Designing a minibinder against a DUF4365 protein

The surface covered by the binder is a patch of strands and neighbouring loops, where positively charged side chains lie among tyrosines and threonines. It belongs to the target, a DUF4365 domain-containing protein from Microbacteriaceae, and the binder is a miniprotein of 63 residues.

Target sequence: MTSSTRLPAAPQLDLSSEKGRYGVTYLDALVTASGYDMSETRPGADLLASDMTVTFPEGAVRIQVKTTSRYALAATNERLTYTAKQHWVDGWSVAMCPVYFVVVVVPDVSDWVEHAIDGTRMVDTAAFWSRVDPTSFSPQNMAVAALRSQRVDAAALLQWQQDLIDGYSA

Starting binder: SIILPIEEAKDFLSRFHEYVDNMMELGDGRVKIWFDEPVVAERERRGDEHDEQFRAYLRRVRR

The two are predicted to dock like this:
């Protein structure tokens, strides 16, 4: 069983960009496995942060993605808390669809992918989410958090789809 | 990164949140705070009064 796939040659991306791309790839795999599509959103784009769109038959939702190796999956701290950037909040405030904050937790870069005889795996990776309330931000409180109790999985995607549908009847 | 008691962390965040990437409660009444290093670098280049306050704070905490 191989334990690492990190190539010895220098990668084309710096480490933070590589981590961000990996987290998006992980989410894309989950979304694709459920039969939906994910793509990059460009309004007010932050090159260091991933602003993505998940498309259902009824329309699309937006997600803001952070990828991190700072949290352990076995840890018990409930909130994976970040400081929202003002341009995220500005864009969220005018969004016409549900918006979610998503944190992808990954191990150290040398441990992301394992090539085993029985298949290749994205090792020790999981994503957590919360729905963004754009009205909750102020100069005194720019915190946004994903919750360990809210795993990104097939049930989460159904909930996002239902949130979108519910918004049409509001 | 820095580690602060939770009440001091709340005060710090109210003043300097734009410098912060994320934070983690440690389970013992303390919070670990990581900085957004590109932002830290950009603010250092500008050198305004707010950045001077941030720098002064860090010097006190890291002693």
């Amino acid at each position: 069983m191989t334990s690492s796939t990190r190539l010895p040659a220098a990668p084309q991306l710096d480490l933070s960009s590589e981590k961000g791309r990996y987290g998006v790839t992980y989410l894309d795999a989950l979304v694709t496995a459920s039969g939906y599509d994910m793509s990059e959103t460009r309004p007010g784009a932050d090159l260091l942060a991933s602003d993505m769109t998940v498309t259902f038959p009824e329309g699309a939702v937006r997600i803001q993605v952070k990828t991190t190796s700072r949290y352990a999956l076995a840890a018990t701290n409930e909130r994976l808390t970040y400081t929202a950037k003002q341009h995220w909040v500005d864009g969220w405030s005018v969004a016409m669809c549900p918006v979610y904050f998503v944190v992808v937790v990954v191990p150290d870069v040398s441990d992301w992918v394992e090539h085993a005889i029985d298949g290749t795996r994205m090792v020790d990776t999981a994503a957590f989410w919360s729905r963004v309330d754009p009205t909750s931000f102020s100069p005194q409180n720019m915190a946004v958090a994903a919750l360990r109790s809210q795993r990104v999985d097939a049930a989460a995607l159904l909930q996002w789809q239902q949130d979108l549908i519910d918004g049409y009847s509001a | 990164s820095i580690i602060l008691p939770i009440e001091e962390a709340k005060d710090f965040l109210s003043r300097f949140h734009e410098y912060v990437d994320n934070m983690m409660e440690l389970g013992d009444g303390r919070v670990k705070i990581w900085f957004d290093e590109p932002v830290v670098a950009e603010r250092e280049r500008r050198g305004d009064e707010h950045d001077e306050q941030f720098r002064a704070y860090l010097r006190r905490v890291r002693r």

Every structure and outcome here is a computer prediction, and none has been measured.

At the start, the binder's second strand pairs with a target strand, backbone to backbone, with binder Asp21 opposite target Thr83 and binder Met23 opposite target Thr81. Around this pairing lie the target's Lys66, Arg70, Tyr71, Tyr82 and Lys85, while binder His17 reaches from the first helix to the loop holding target Pro139 and Met142. Each step changes the binder and is compared with the template, the best design so far.

Problem 1. What happens with Asp21Leu/Glu25Gln, both in the second strand?

Solution. The variant is far less likely to bind, by the model, and has no reliable pose. Asp21 forms salt bridges with target Lys66 and Arg70, which leucine cannot do, whereas Glu25 only grazes target Asn77. The lost bridges are a plausible cause, though both changes remove negative charge. The starting design remains the template.

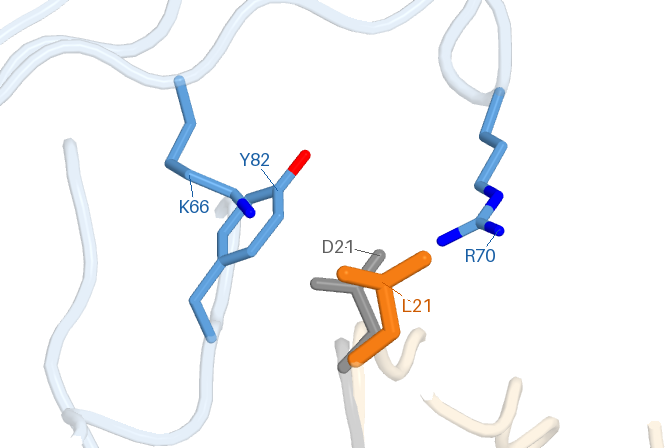
Asp21Leu is laid onto the earlier pose, with the old side chain gray, the new one orange, and target Lys66, Arg70 and Tyr82 blue. The close-ups each come from a single predicted structure, whose polar contacts are dashed; some don't hold up in repeat predictions, and the text doesn't count them.

Problem 2. How does the binder fare with Val20Gln/Asn22Tyr, in the second strand and the loop before it?

Solution. Predicted binding is greatly reduced, and the model cannot place the binder with confidence. In the template, Val20 hydrogen-bonds to target Thr83 through its backbone, while Asn22 bonds to target Arg70 and rests on Tyr82. A bulky ring may fit poorly at 22, but the glutamine could also be responsible.

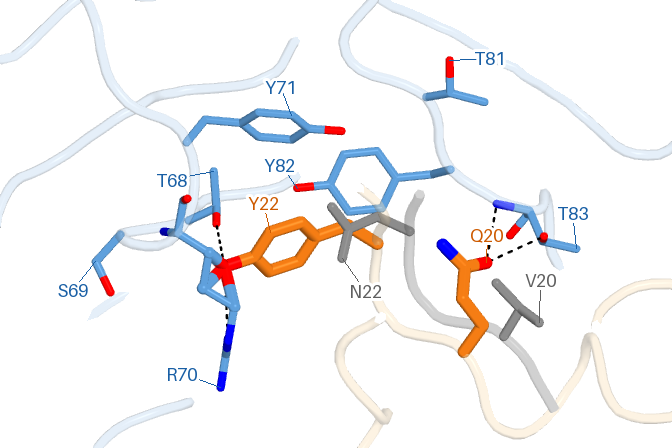
Val20Gln/Asn22Tyr is shown with target Arg70, Tyr71, Tyr82 and Thr83.

Problem 3. What about Glu25Met/Val39Ala, in the second strand and second helix?

Solution. This pair comes out far behind in the prediction, with no dependable pose. Glu25 and Val39 only brush target Asn77 and Lys85, respectively, so their contacts do not explain the loss.

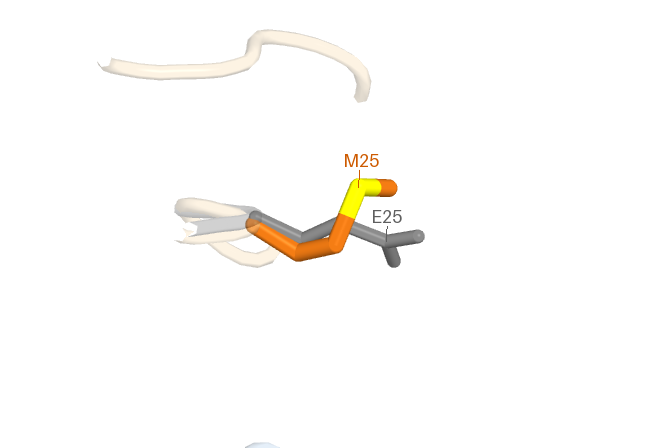
Glu25Met is laid onto the earlier pose, with no target residue near enough to draw.

Problem 4. Where does Glu25Lys/Asp36Gln leave the design?

Solution. Predicted binding is much weaker, and the pose is again uncertain. Asp36, in a binder loop, has a salt bridge with target Lys85 that neutral glutamine cannot keep. The lysine also reverses the charge at 25, so the pair may make the binder less suited to a positive patch.

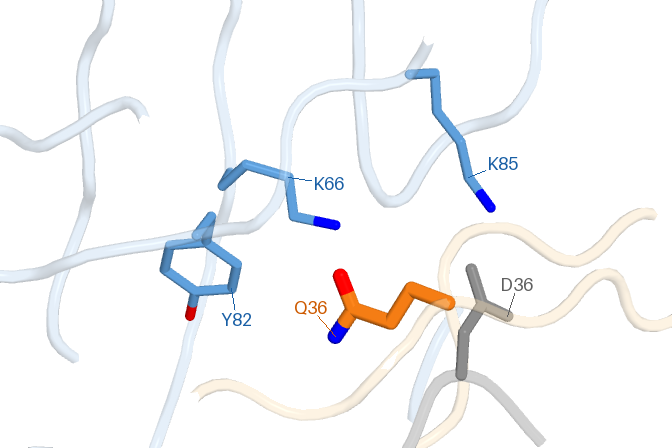
Asp36Gln is shown with target Lys66, Tyr82 and Lys85.

Problem 5. What does Met23Tyr do on its own, in the middle of the second strand?

Solution. Predicted binding is improved. Tyr23 keeps the backbone hydrogen bonds to target Tyr71 and Thr81 and still lies against Thr81, though it gives up methionine's contact with Tyr82. No new contact accounts for the gain. Tyrosine suits strands and offers a broad, rigid face, which may steady the pairing. This variant becomes the template.

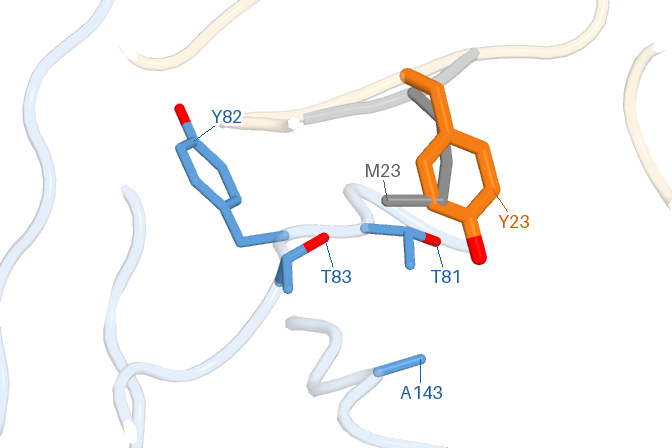
Met23Tyr is shown with target Thr81, Tyr82, Thr83 and Ala143.

Problem 6. What follows from Asn22Asp/Trp34Glu, in the second and third strands?

Solution. The design is much less likely to bind, by the model, which finds no convincing pose. In the template, Asn22 hydrogen-bonds to target Arg70 and Tyr71, and Trp34 lies against Arg70. Acids might seem natural partners for an arginine, but these two replace a neutral amide and a large ring, and may repel each other or neighbouring Asp21.

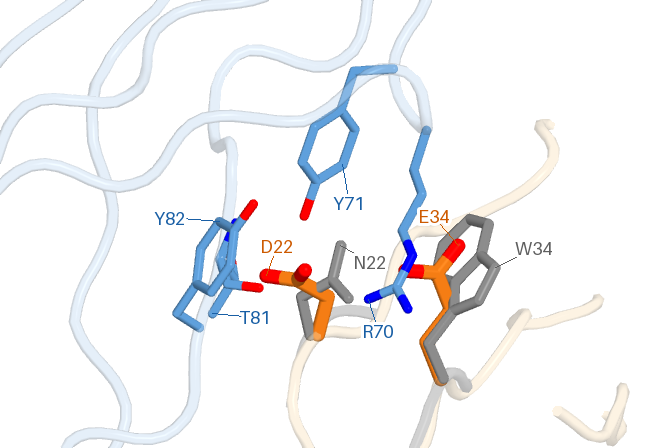
Asn22Asp/Trp34Glu is laid onto the earlier pose beside target Arg70, Tyr71, Thr81 and Tyr82.

Problem 7. What comes of two amides, Asp21Asn/Glu25Asn?

Solution. Predicted binding is sharply reduced. Asn21 keeps the backbone pairing with target Thr83 and the contact with Tyr82, but loses the salt bridges to Lys66 and Arg70. Asn25 still only skims target Asn77, which binder Met24 now leans on. Since asparagine has nearly the shape of aspartate, the result points toward charge, without separating the two positions.

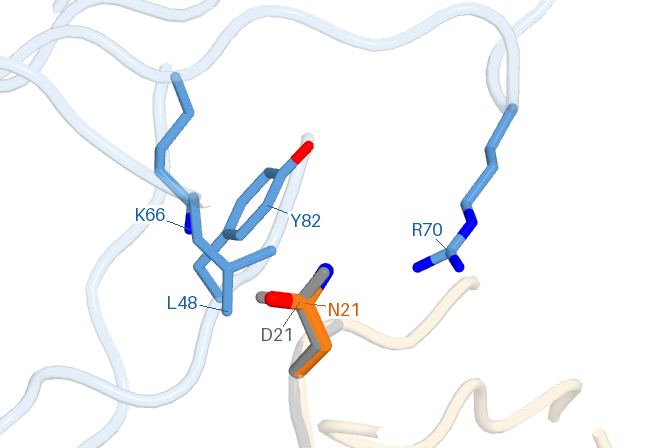
Asp21Asn is shown with target Lys66, Arg70 and Tyr82.

Problem 8. How does Trp34Glu behave alone?

Solution. It comes out well behind in the prediction, by a large margin. Glu34 does form a salt bridge with target Arg70, but the tryptophan's packing goes, along with binder Asp21's bridge to Arg70 and binder Tyr23's backbone bond to target Tyr71. The ring probably holds the arginine where the second strand can use it. A new salt bridge can cost more than it brings.

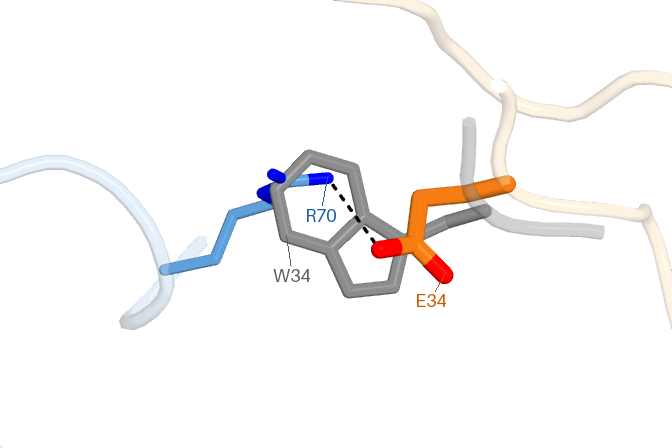
Trp34Glu is shown with target Arg70.

Problem 9. What is the effect of Asp21Ser/Asn22Ile, side by side in the second strand?

Solution. Predicted binding is weaker. Ser21 retains only the backbone pairing with target Thr83, losing both salt bridges and the contact with Tyr82. Ile22 trades hydrogen bonds to target Arg70 and Tyr71 for packing against Tyr71 and Tyr82. That packing may soften the loss at 21, although the pair cannot establish this.

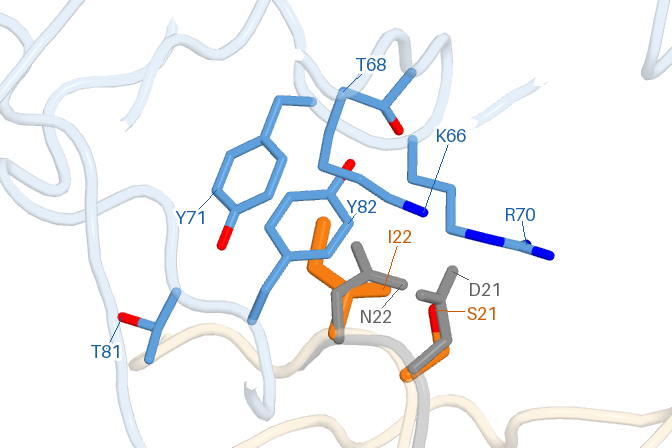
Asp21Ser/Asn22Ile is shown with target Lys66, Arg70, Tyr71 and Tyr82.

Problem 10. And if a ring is added at one position and removed at another, with Asp21Trp/Tyr23Ser?

Solution. By the model, this variant is far less likely to bind, and no trustworthy pose emerges. Tryptophan cannot supply the charge that pairs with target Lys66 and Arg70, and serine offers little surface to target Thr81. Either could unsettle the paired strands.

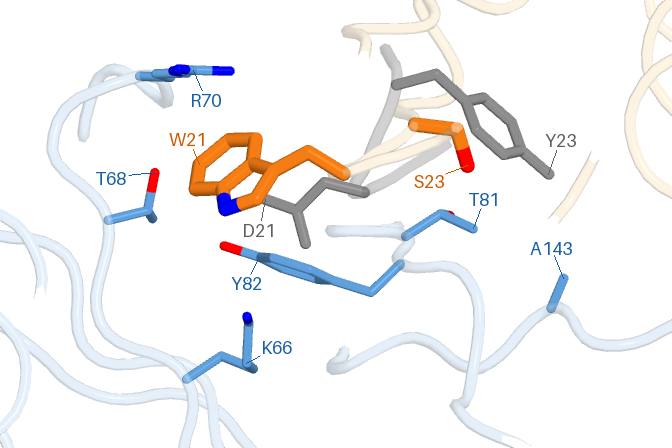
Asp21Trp/Tyr23Ser is shown with target Lys66, Arg70, Thr81 and Tyr82.

Problem 11. How does Glu25Phe/Asp36Ser compare with the template?

Solution. It comes out behind in the prediction. Phe25 makes only the same glancing contact with target Asn77 as glutamate, while Ser36 scarcely reaches target Lys85. A salt bridge is given up with nothing visible in return, which probably contributes.

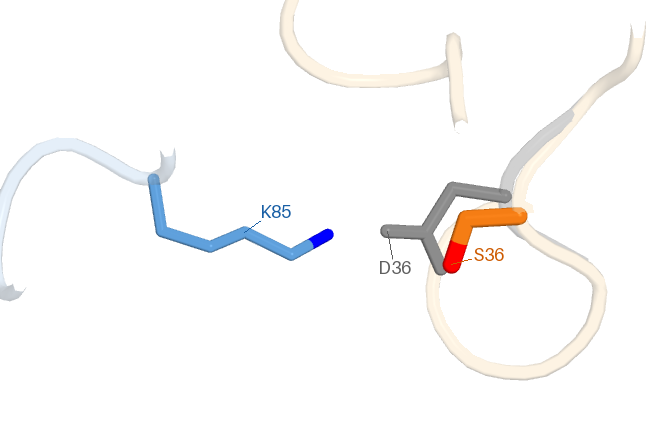
Asp36Ser is shown with target Lys85.

Problem 12. What do we get from Asp21Glu/Phe35Leu, in the second and third strands?

Solution. Predicted binding is stronger. Glu21 keeps the salt bridge to target Arg70, the contact with Tyr82 and the pairing with Thr83, but no longer bridges to Lys66. Phe35 only brushed Arg70, and Leu35 has no lasting contact with the target. The contacts leave the gain unexplained and neither change can claim it alone, but the Lys66 bridge appears dispensable. Both changes enter the template.

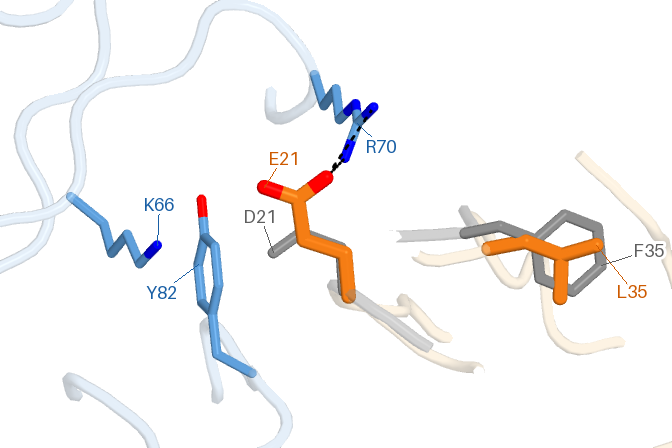
Asp21Glu/Phe35Leu is shown with target Lys66, Arg70 and Tyr82.

Problem 13. What happens with Asn22Met/Met24Tyr, on either side of binder Tyr23?

Solution. The design is more likely to bind, by the model. Met22 gives up asparagine's hydrogen bonds to target Arg70 and Tyr71 and its packing on Tyr71, but stays against Tyr82. Tyr24 rests on Tyr71, as methionine did, and adds a hydrogen bond to the backbone of Arg70. Binder His17 gains a backbone bond to target Thr83, while binder Tyr23 loses its bond to Tyr71. A flexible nonpolar chain beside a ring that can both pack and bond may suit these target tyrosines. The pair shares the credit and is carried into the template.

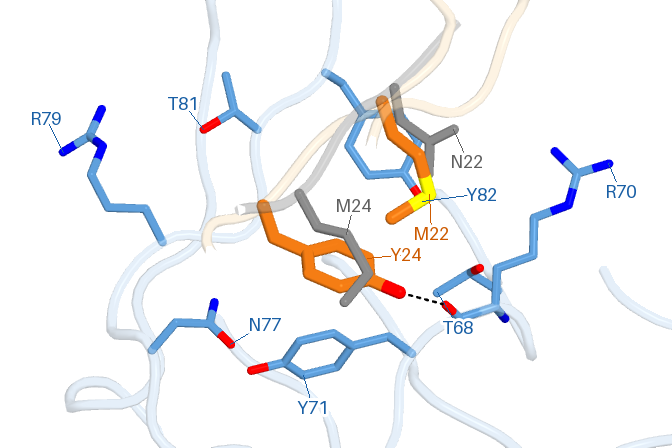
Asn22Met/Met24Tyr is shown with target Arg70, Tyr71 and Tyr82.

Problem 14. How do two isoleucines, Val20Ile/Tyr23Ile, perform?

Solution. Predicted binding is heavily reduced. Yet Ile20 keeps the backbone bond to target Thr83, Ile23 still pairs with and touches target Thr81, and binder Trp34 gains a bond to the backbone of target Arg70. These contacts do not account for the drop. The flat ring at 23 may matter, as step 5 suggests, or the extra bulk at 20 may fit badly.

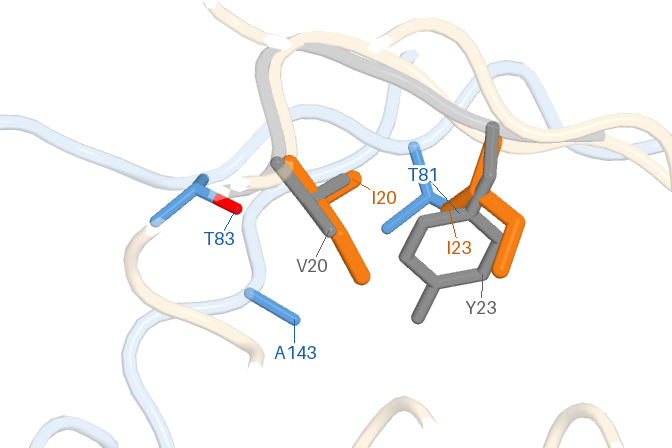
Val20Ile/Tyr23Ile is shown with target Thr81, Thr83 and Ala143.

Problem 15. What is the result of Tyr24Asp/Glu25Asp, further along the second strand?

Solution. The variant is less likely to bind, by the model. Asp24 still touches target Tyr71 and bonds to Asn77, but loses the bond to the backbone of Arg70. Asp25 remains at the fringe of Asn77. Binder Met22 now packs against Tyr71 and binder Tyr23 recovers its backbone bond there, but these gains seem not to replace the ring at 24. Aspartate is also a poor strand former.

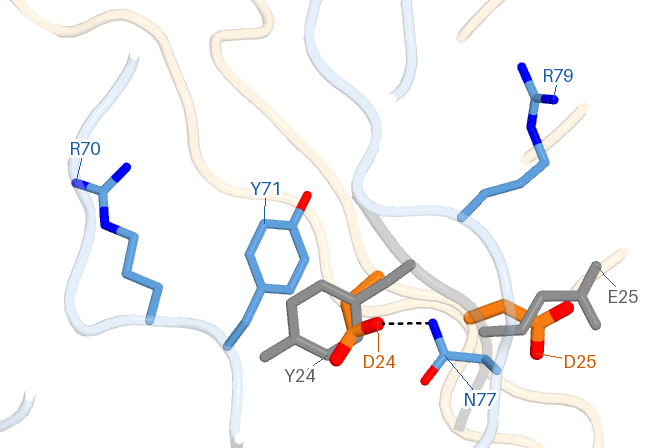
Tyr24Asp/Glu25Asp is shown with target Arg70, Tyr71 and Asn77.

Problem 16. Where does Glu21Tyr/Met22Ile land?

Solution. It falls far behind in the prediction. Tyr21 hydrogen-bonds to target Thr68 and the backbone of Thr67, and lies against Thr68, Arg70 and Tyr82. Ile22 nestles against target Thr68, Leu80 and Tyr82. Binder His17 and Trp34 also pick up contacts, with target Thr83 and the Arg70 backbone respectively. However, the salt bridge to Arg70 disappears, as do the backbone bonds from binder positions 20 and 21 to Thr83. The added packing seems a poor exchange for charge and strand pairing.

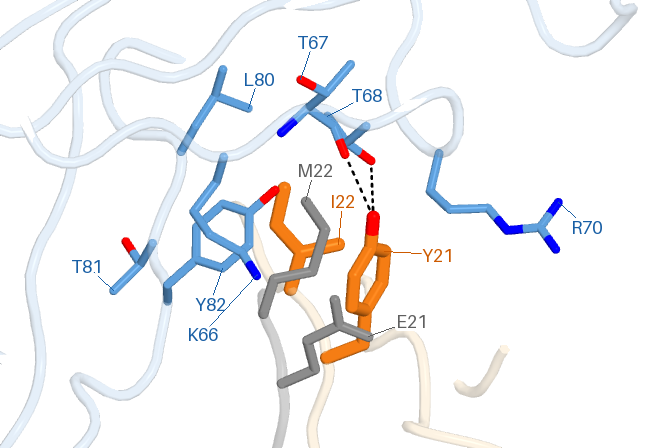
Glu21Tyr/Met22Ile is shown with target Thr67, Thr68, Arg70, Leu80 and Tyr82.

Problem 17. What about two glutamines, Glu21Gln/Tyr24Gln?

Solution. Predicted binding is much weaker. Gln21 still pairs with target Thr83, but has only a neutral hydrogen bond to Arg70 and loses the contact with Tyr82. Gln24 touches target Tyr71 without bonding to the Arg70 backbone. Both changes loosen the hold on that arginine, and their effects may add up.

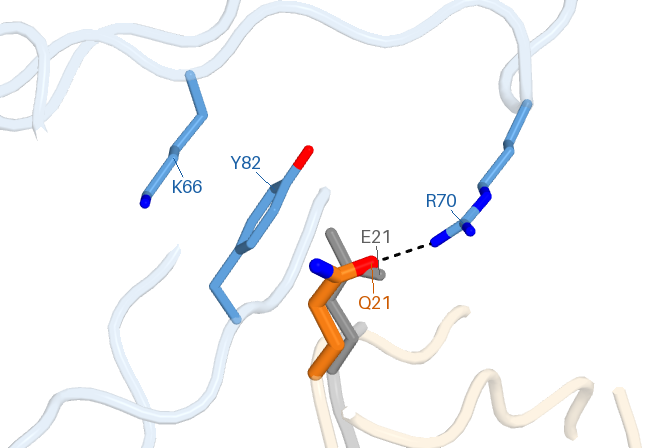
Glu21Gln is shown with target Lys66, Arg70 and Tyr82.

Problem 18. What does Glu21Ala do by itself?

Solution. Predicted binding is reduced. Ala21 preserves the backbone pairing with target Thr83 but loses the salt bridge to Arg70 and the packing on Tyr82. This single change shows that the glutamate side chain contributes in the model. The drop is smaller than for either pair in steps 16 and 17, so more than the missing charge is probably involved there.

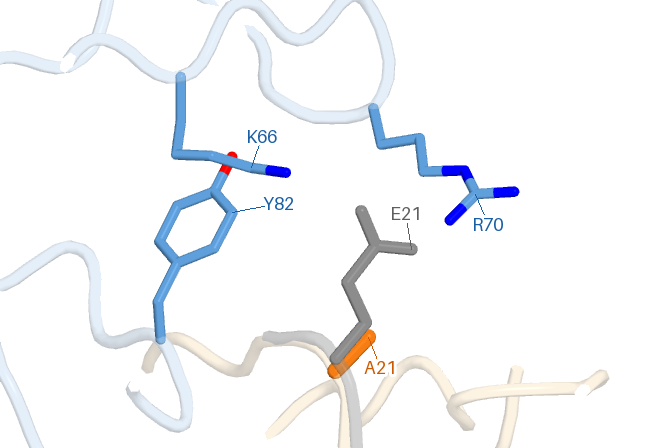
Glu21Ala is shown with target Lys66, Arg70 and Tyr82.

The best design overall is the template from step 13, carrying Asp21Glu/Asn22Met/Met23Tyr/Met24Tyr/Phe35Leu. Its predicted binding is far stronger than that of the starting binder, and its interface is modelled with confidence.

Final binder: SIILPIEEAKDFLSRFHEYVEMYYELGDGRVKIWLDEPVVAERERRGDEHDEQFRAYLRRVRR

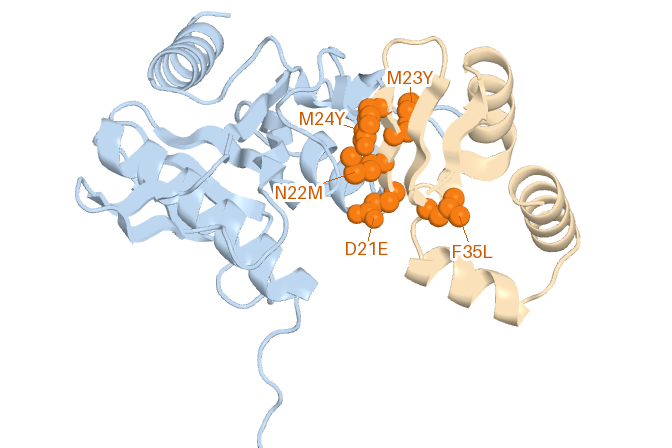
The whole final complex shows the target in pale blue, the binder in pale orange, and side chains that differ from the start as orange spheres.

What does this target want from a binder? The predictions favor a strand that pairs with target Thr81 and Thr83 through binder positions 21 and 23, supported by backbone bonds from Val20 and His17, the latter also reaching target Pro139. They favor an acid at 21 to meet target Arg70, and tryptophan at 34 to lie against that same arginine. Tyrosine is preferred at 23, over target Thr81. Methionine at 22 and tyrosine at 24, tested together, suit target Tyr82 and Tyr71, and aspartate at 36 supplies a partner for target Lys85. Leucine at 35 accompanies a gain but has no steady role at the interface.

The predictions argue against neutral replacements at 21, glutamate in place of the ring at 34, and extra packing that costs backbone pairing. Swapping out the tyrosines at 23 and 24, or replacing Val20, Glu25 or Asp36, also fares poorly, although those changes come only in pairs and their separate costs remain uncertain.